The target is a DUF2087 domain-containing protein from Cohnella, and the sequence used here may be just one domain of it. Its binding site is a largely basic surface formed by helices and loops. The binder is a helical minibinder of 66 residues.

Target sequence: MNKFEERFPVTDRERSDLIQRFFPKGPDGPLSHIPKKEKRKLVVLRHLADTFEPGKRYTEKEVNEALKARFEDHATLRRNLIDYRFMDREPNGSHYWLRTTDAAERGEPERG

Starting binder: SEEEREMTRLVRKAFSEFALKFKLDSPEDVKKLANKAAEKLKGYAKSPLFKKVFKKIYNEYLEDVQ

Co-folded model of the target and the binder:
């Protein structure tokens, strides 16, 4: 759980209900819309982030293809995954990877 | 209650069915979605429980785009 998620605690039941709402064809299917409220948005982003392999490095194209299968505006999803610290990237944008929760839990500053 | 939970499941399913068919960017989009869900569920239109649950779920979708 990262520092944004700590501000918006959610029960397992709330999470399950939100996932069913935002992924109407199942948790592995397409996203219907990106919610504007942060609690709901963080649940969606965590769910999407968890589909990436820990320790694996992805090109931007690979991230885009994975997210495009979930939502038409994959660029917004990719930006949100970075901004809300679920994923990280090289400064030049060449590679992306799943962030570890330990760094986010400590609240350490991160360079974008 | 059990009846409210079942009604909620039914209404959520109807909204979810059409949620992938619309770009949901504005309250107007949510209104179009809700109209489709209401048409599908028109057989329940007289139920006070349906009206309550439908309004609750409609407001949830409005909150997502505001």
């Amino acid at each position: 759980m990262n520092k944004f998620e700590e501000r918006f605690p959610v029960t397992d039941r709330e999470r399950s209900d939100l996932i069913q709402r935002f992924f109407p064809k199942g948790p592995d299917g397409p996203l219907s819309h990106i919610p504007k409220k942060e609690k709901r948005k963080l649940v969606v982003l965590r769910h999407l982030a968890d589909t990436f392999e820990p320790g694996k490095r992805y090109t931007e194209k690979e991230v885009n293809e994975a997210l495009k299968a979930r939502f038409e505006d994959h660029a917004t999803l990719r930006r949100n995954l970075i901004d809300y610290r679920f994923m990280d990237r090289e400064p030049n944008g060449s590679h992306y990877w799943l962030r570890t929760t330990d760094a986010a839990e400590r609240g350490e500053p991160e360079r974008g | 209650s059990e009846e409210e939970r079942e009604m909620t499941r039914l209404v959520r399913k109807a909204f979810s069915e059409f949620a992938l068919k619309f770009k949901l960017d504005s309250p107007e989009d949510v209104k179009k979605l809700a109209n489709k869900a209401a048409e599908k569920l028109k057989g329940y239109a007289k139920s006070p429980l349906f009206k309550k649950v439908f309004k609750k779920i409609y407001n949830e979708y409005l909150e997502d785009v505001q």

On the target, the helices supply R13, D17, Q20, R21 and R40. The loops supply P24 and K25, the stretch from P30 to H33, P35 to K37, and E72. Every replacement is made in the binder, on the best design so far, which I call the incumbent. All the structures and binding effects come from computation, with no measurement behind them.

With A19→S and L20→R in place, predicted binding falls sharply in step 1. In the starting design, binder L20 in helix 1 lies against target P24, K25, P30 and S32, while A19 only grazes S32. The variant has no reliable pose, so its contacts cannot be read. Arginine plausibly suits the proline rings poorly and brings positive charge near K25, though serine may contribute too.

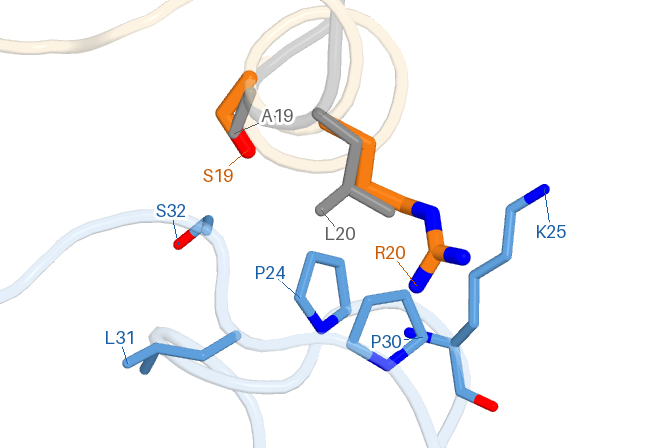
L20→R and A19→S laid onto the earlier pose near target P24, K25, P30 and S32, with old side chains gray, new ones orange and target residues blue. These views use one predicted model apiece and draw its polar contacts as dashes; only those that persist from model to model count as bonds in the text.

For step 2, S16→D with L24→N, the affinity prediction is a steep decline from the incumbent. Binder S16 sits lightly against target Q20, R21 and P24, and binder L24, in a loop, rests on target H33. The variant finds no convincing placement. Asparagine gives up a greasy surface for the histidine ring, and aspartate may be awkward beside the proline; either could be responsible.

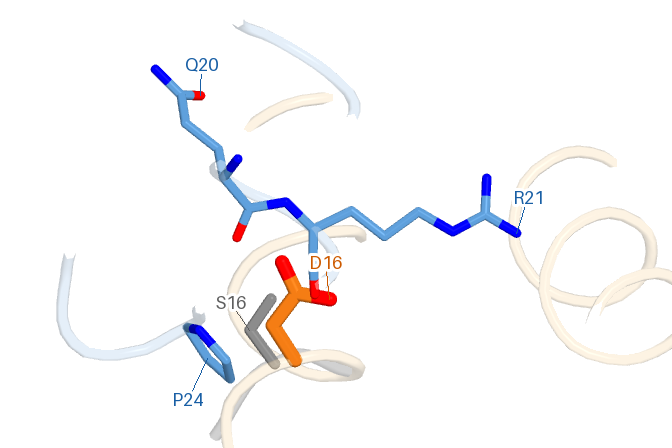
S16→D laid onto the earlier pose, beside target Q20, R21 and P24.

Judged against the incumbent, the step 3 variant, E60→D with Q66→Y, has a looser predicted hold. Binder E60 in helix 3 makes a salt bridge and a backbone hydrogen bond with target R21, while the terminal Q66 just brushes target K36. The new pose is uncertain. Aspartate keeps the charge but is a methylene shorter, so reach may matter, although the tyrosine's effect cannot be separated out.

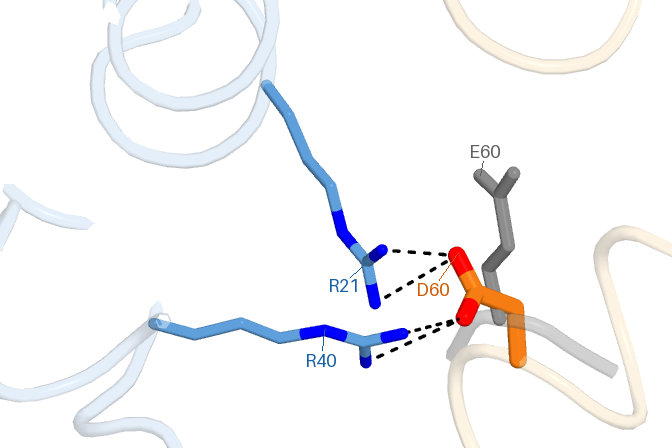
E60→D, shown with target R21 and R40.

Step 4 sets R12→A with F22→M against the incumbent, and predicted binding favors the variant by a wide margin. Binder R12 in helix 1 puts its positive charge close to target R21; the alanine carries no charge and makes no persistent contact in this model. In the binder's loop, F22 has no lasting contact, and methionine only skims target S32. Relief of repulsion is the natural reading, but neither replacement is tested alone. Both carry forward.

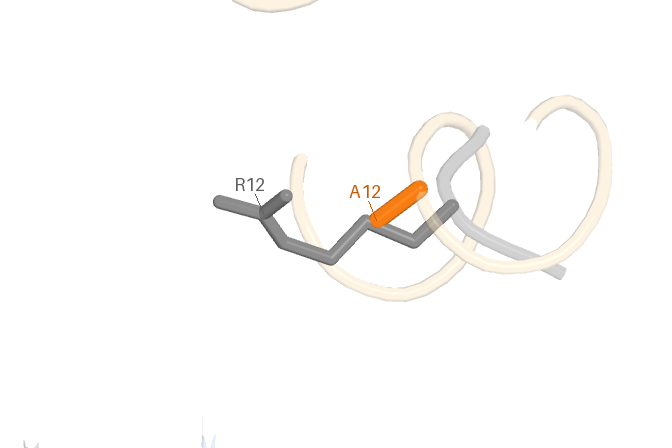
R12→A, with no target residue close enough to be drawn.

With E17→Q and E63→H in step 5, predicted binding rises. Binder position 17 grazes target P24 before and after. In helix 3, E63 lies against target K37 and forms salt bridges to K37 and R40, whereas histidine only brushes K36 and K37. Binder E60 also loses backbone hydrogen bonds to target R21 and R40, and binder D64 its salt bridge to R21.

The gains come at the start of helix 1, where binder E2 pairs with target R13, and binder R5 lies along R13 and pairs with target D17. A small shift of the whole binder may be involved, since the local contacts do not explain the improvement. This variant becomes the incumbent.

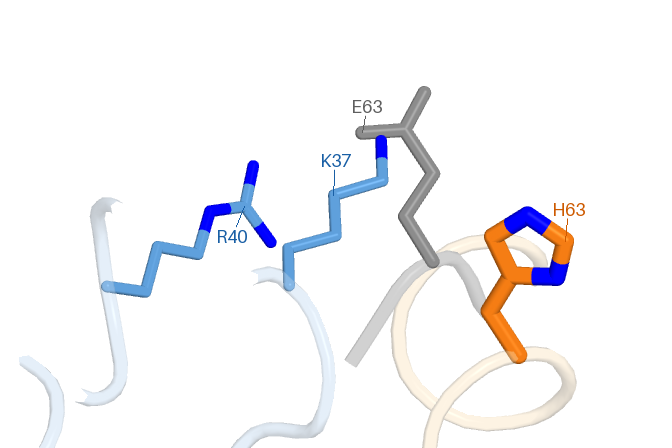
E63→H, shown with target K37 and R40.

Step 6 combines L20→R with L24→I, and predicted affinity drops far below the incumbent's. The variant cannot be placed with confidence. The replaced leucines cover the target's P24, K25, P30 and S32 patch and its H33, respectively. Arginine at binder position 20 has now fared badly with different partners, which casts suspicion on it without clearing the branched isoleucine.

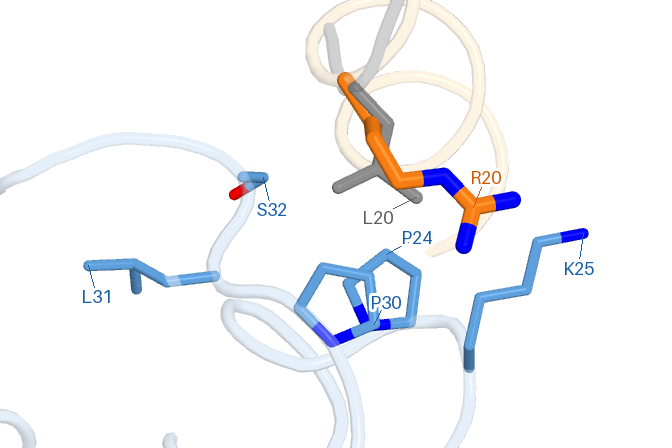
L20→R laid onto the earlier pose, among target P24, K25, P30, L31 and S32.

The step 7 variant, Y61→W with H63→E, is predicted to hold far more loosely than the incumbent. Binder Y61 in helix 3 leans on target H33, and binder H63 lightly meets target K36 and K37. No dependable pose emerges. Glutamate should be at home near lysines, so I would suspect that the larger indole fits poorly against H33.

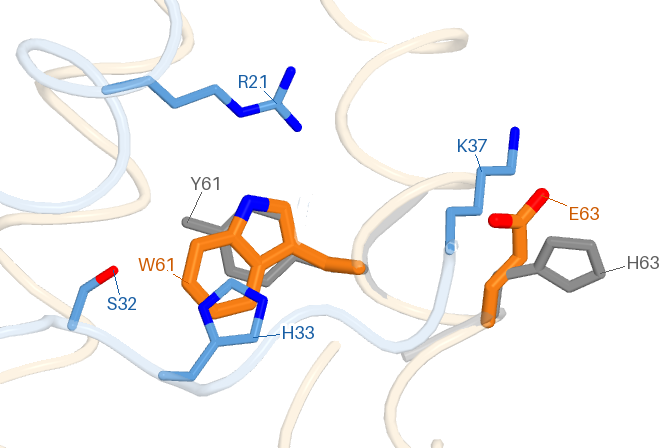
Y61→W and H63→E laid onto the earlier pose, with target R21, S32, H33 and K37.

In step 8, L20→V with E60→Q meets the incumbent, which keeps a large predicted advantage. In the incumbent, binder E60 forms salt bridges with target R21 and R40 and also lies against R40. Glutamine keeps the length but removes the charge, and valine has less reach toward the target's prolines than leucine. Either loss could explain why the variant's pose is unresolved.

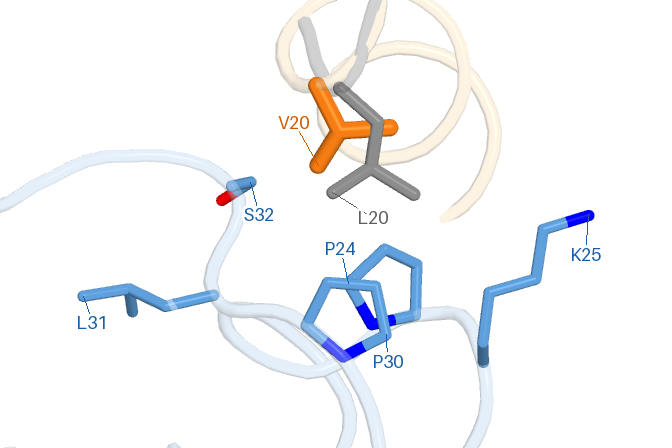
L20→V laid onto the earlier pose, facing target P24, K25, P30, L31 and S32.

With R5→Y and Y61→E in step 9, modelled binding falls a long way, and no trustworthy pose remains. Binder R5 lies along target R13, despite their like charges, and pairs with target D17, a salt bridge tyrosine cannot make. Glutamate at binder position 61 meanwhile takes away the ring that rests on target H33.

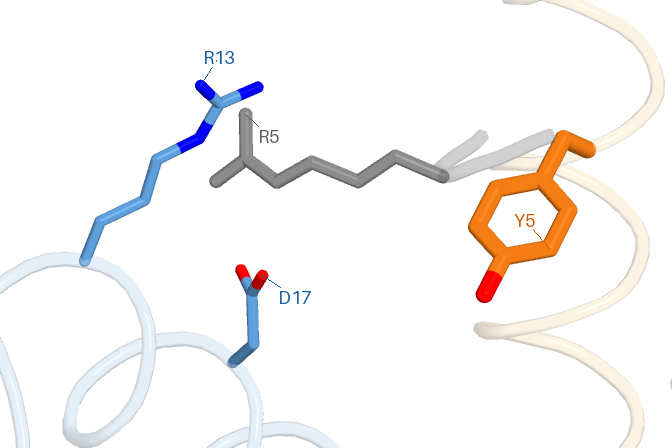
R5→Y laid onto the earlier pose, next to target R13 and D17.

For A19→E with D64→T, step 10, the affinity prediction is a severe decline. Binder A19 is marginal, just reaching target S32. Binder D64 in helix 3 is far more involved: it hydrogen-bonds to target H33 and the backbone of K36, and nestles against H33 and P35. The variant's placement is unreliable, and losing that carboxylate seems the likelier cause.

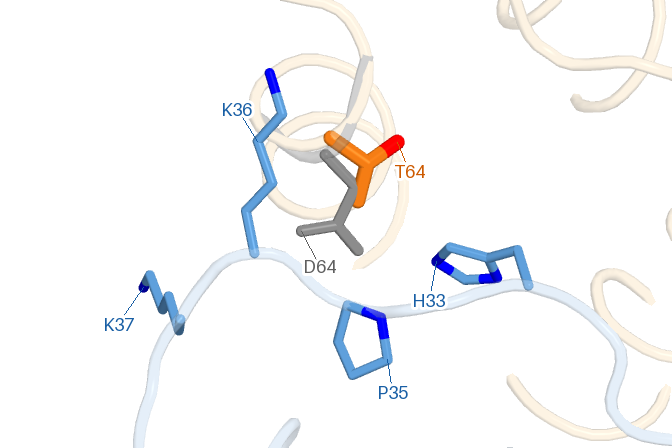
D64→T laid onto the earlier pose, with target H33, P35, K36 and K37.

Against the incumbent, the L20→F and L24→M variant of step 11 has a much weaker predicted grip. Both positions stay hydrophobic, yet no clear pose is found. Greasiness alone is apparently not enough: a rigid phenyl ring may fit the target's P24 and P30 patch badly, or flexible methionine may cover target H33 less well than leucine.

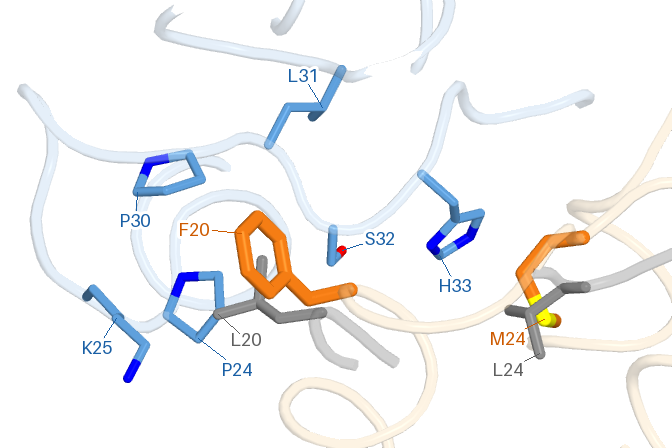
L20→F and L24→M, shown with target P24, K25, P30, S32 and H33.

Step 12 compares E2→R and E60→P with the incumbent, and predicted binding strongly favors the incumbent. Arginine at binder position 2 turns the attraction to target R13 into a potential repulsion. Proline removes the charge serving target R21 and R40 and may also distort helix 3. The variant has no settled pose to tell these apart.

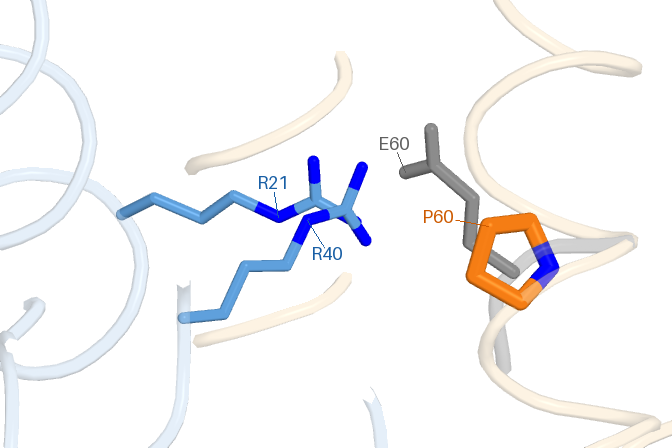
E60→P laid onto the earlier pose, near target R21 and R40.

With E2→V and D64→S in step 13, predicted binding again falls heavily, leaving the pose in doubt. Valine cannot pair with target R13 as binder E2 does. Serine can hydrogen-bond, but it is short and neutral, and probably cannot reproduce the way binder D64 engages both target H33 and the K36 backbone.

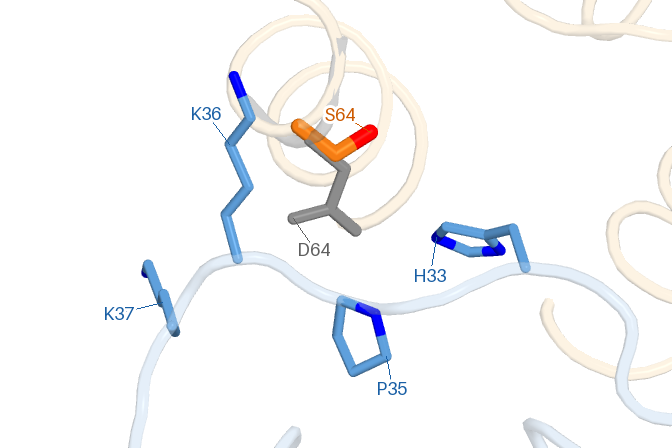
D64→S laid onto the earlier pose, with target H33, P35, K36 and K37.

Step 14 brings L20→V and D64→E, and expected affinity is far below the incumbent's. There is no credible pose. Glutamate preserves the charge at binder position 64, but its extra length may spoil the fit against target H33 and P35. Valine at position 20 also appears in the poor step 8 variant, so this does not prove that aspartate is required.

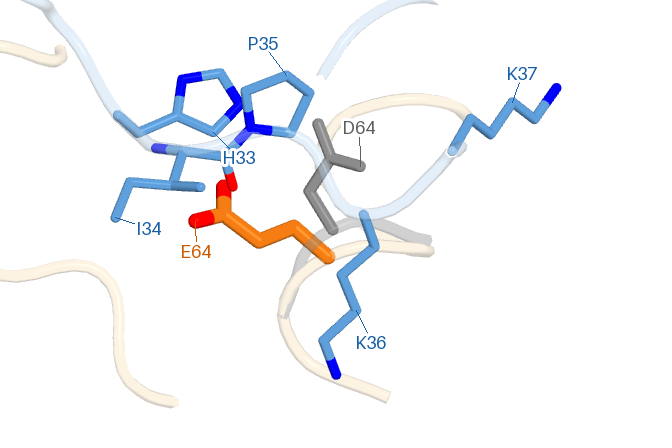
D64→E laid onto the earlier pose, beside target H33, I34, P35, K36 and K37.

Judged against the incumbent, step 15's R5→E and V65→L variant has a far looser modelled hold. Binder E5 makes no stable contact, giving up arginine's pairing with target D17, and L65 loses valine's slight touch on target K36. Other binder contacts go as well: E2 with target R13, L24 with target H33, and Q66's backbone hydrogen bond with K36. Binder R9 now comes near the like charge of R13. The disturbance thus reaches both ends of the interface.

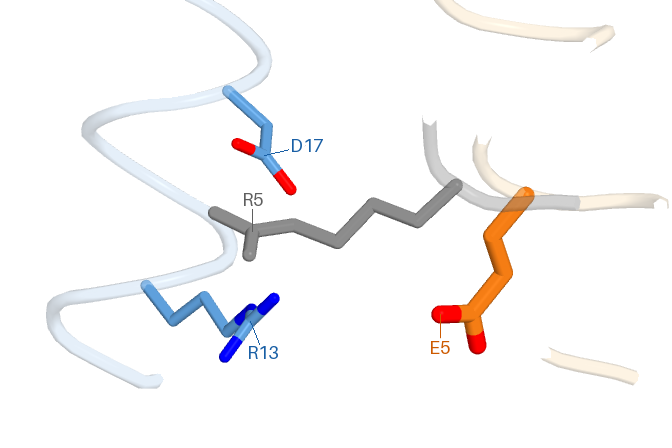
R5→E, shown with target R13 and D17.

In step 16, L24→N with E60→R against the incumbent, the predicted advantage lies heavily with the incumbent. Arginine puts positive charge where binder E60 pairs with target R21 and R40, and asparagine removes the leucine from target H33. Repulsion and poorer packing are both reasonable inferences, but the variant's pose is too uncertain to confirm them.

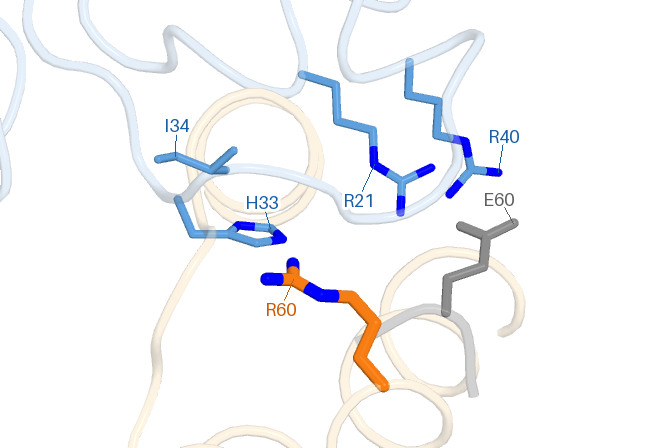
E60→R laid onto the earlier pose, with target R21, H33, I34 and R40.

With R5→E and K13→N in step 17, computed binding falls steeply. Binder position 13 skims target P24 either way. This time binder E5 does form a salt bridge with target R13, but binder E2 loses its own, the pairing with target D17 is gone, and binder R9 again approaches R13. Glutamate seems merely to take over its neighbor's partner, which suggests that R5 is useful for engaging D17.

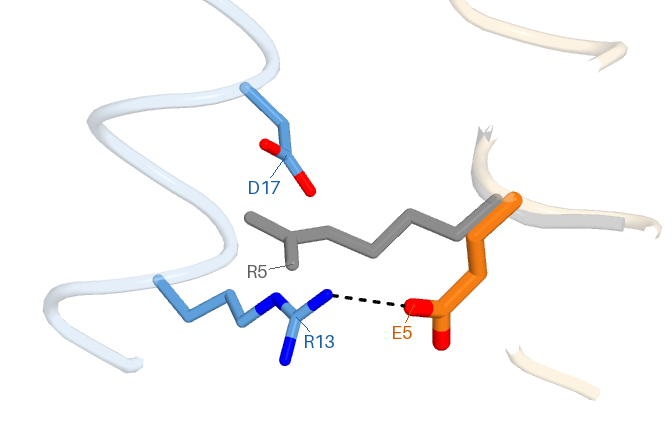
R5→E beside target R13 and D17.

For step 18, E2→Y with E60→L, the affinity prediction is a large decline, with no well-defined pose. Tyrosine and leucine could in principle lie along arginine side chains, but neither replaces the charge that binder E2 offers target R13, or that binder E60 offers target R21 and R40.

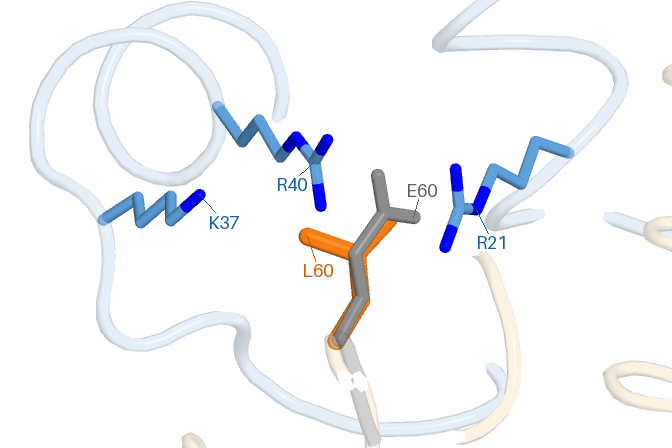
E60→L laid onto the earlier pose, near target R21, K37 and R40.

The step 19 variant, N59→E with H63→E, has a firmer predicted hold than the incumbent. Binder position 63 returns to its original glutamate, exchanging a light touch on target K36 and K37 for a salt bridge with K37. Binder R9 gains a hydrogen bond to target Q20. Position 59 makes no persistent contact before or after, though added negative charge may suit this basic surface. Both replacements are kept, and the result points toward Y61→W as the liability in step 7.

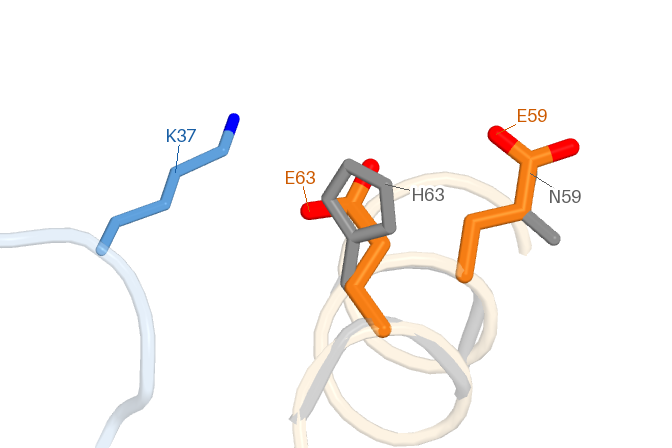
H63→E and N59→E, shown with target K37.

This is the best design overall, with a confidently modelled interface and far better predicted binding than the start. Its net replacements are R12→A, E17→Q, F22→M and N59→E.

Final binder: SEEEREMTRLVAKAFSQFALKMKLDSPEDVKKLANKAAEKLKGYAKSPLFKKVFKKIYEEYLEDVQ

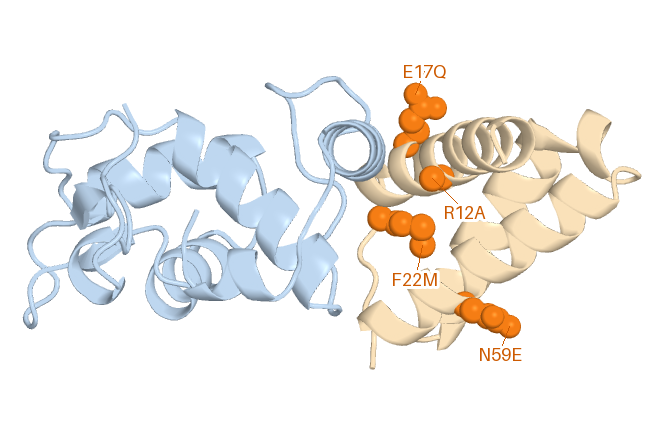
The whole final complex, with the target pale blue, the binder pale orange and the side chains that differ from the start as orange spheres.

Because the replacements come in pairs, preferences at single positions remain inferences. The predictions favor an acidic face on binder helix 3: E60 for target R21 and R40, E63 for K37, and D64 for H33, P35 and the K36 backbone. Position 63 tolerates histidine, but every variant altering 60 or 64 fares worse. They also favor closely fitted packing, with binder L20 on the target's proline patch and binder L24 and Y61 on target H33.

Along helix 1, the favored arrangement has binder E2 facing target R13, R5 facing D17, and R9 hydrogen-bonding to Q20. In the final model, the small binder A12 rests on target R21 and binder S16 hydrogen-bonds to that residue's backbone, while in the loop binder K23 lies against target E72. The predictions argue against positive charge close to target R21 and R40, against removing or reversing the charges at binder positions 2, 5, 60 and 64, and against changing the size or shape of the packing residues, even conservatively.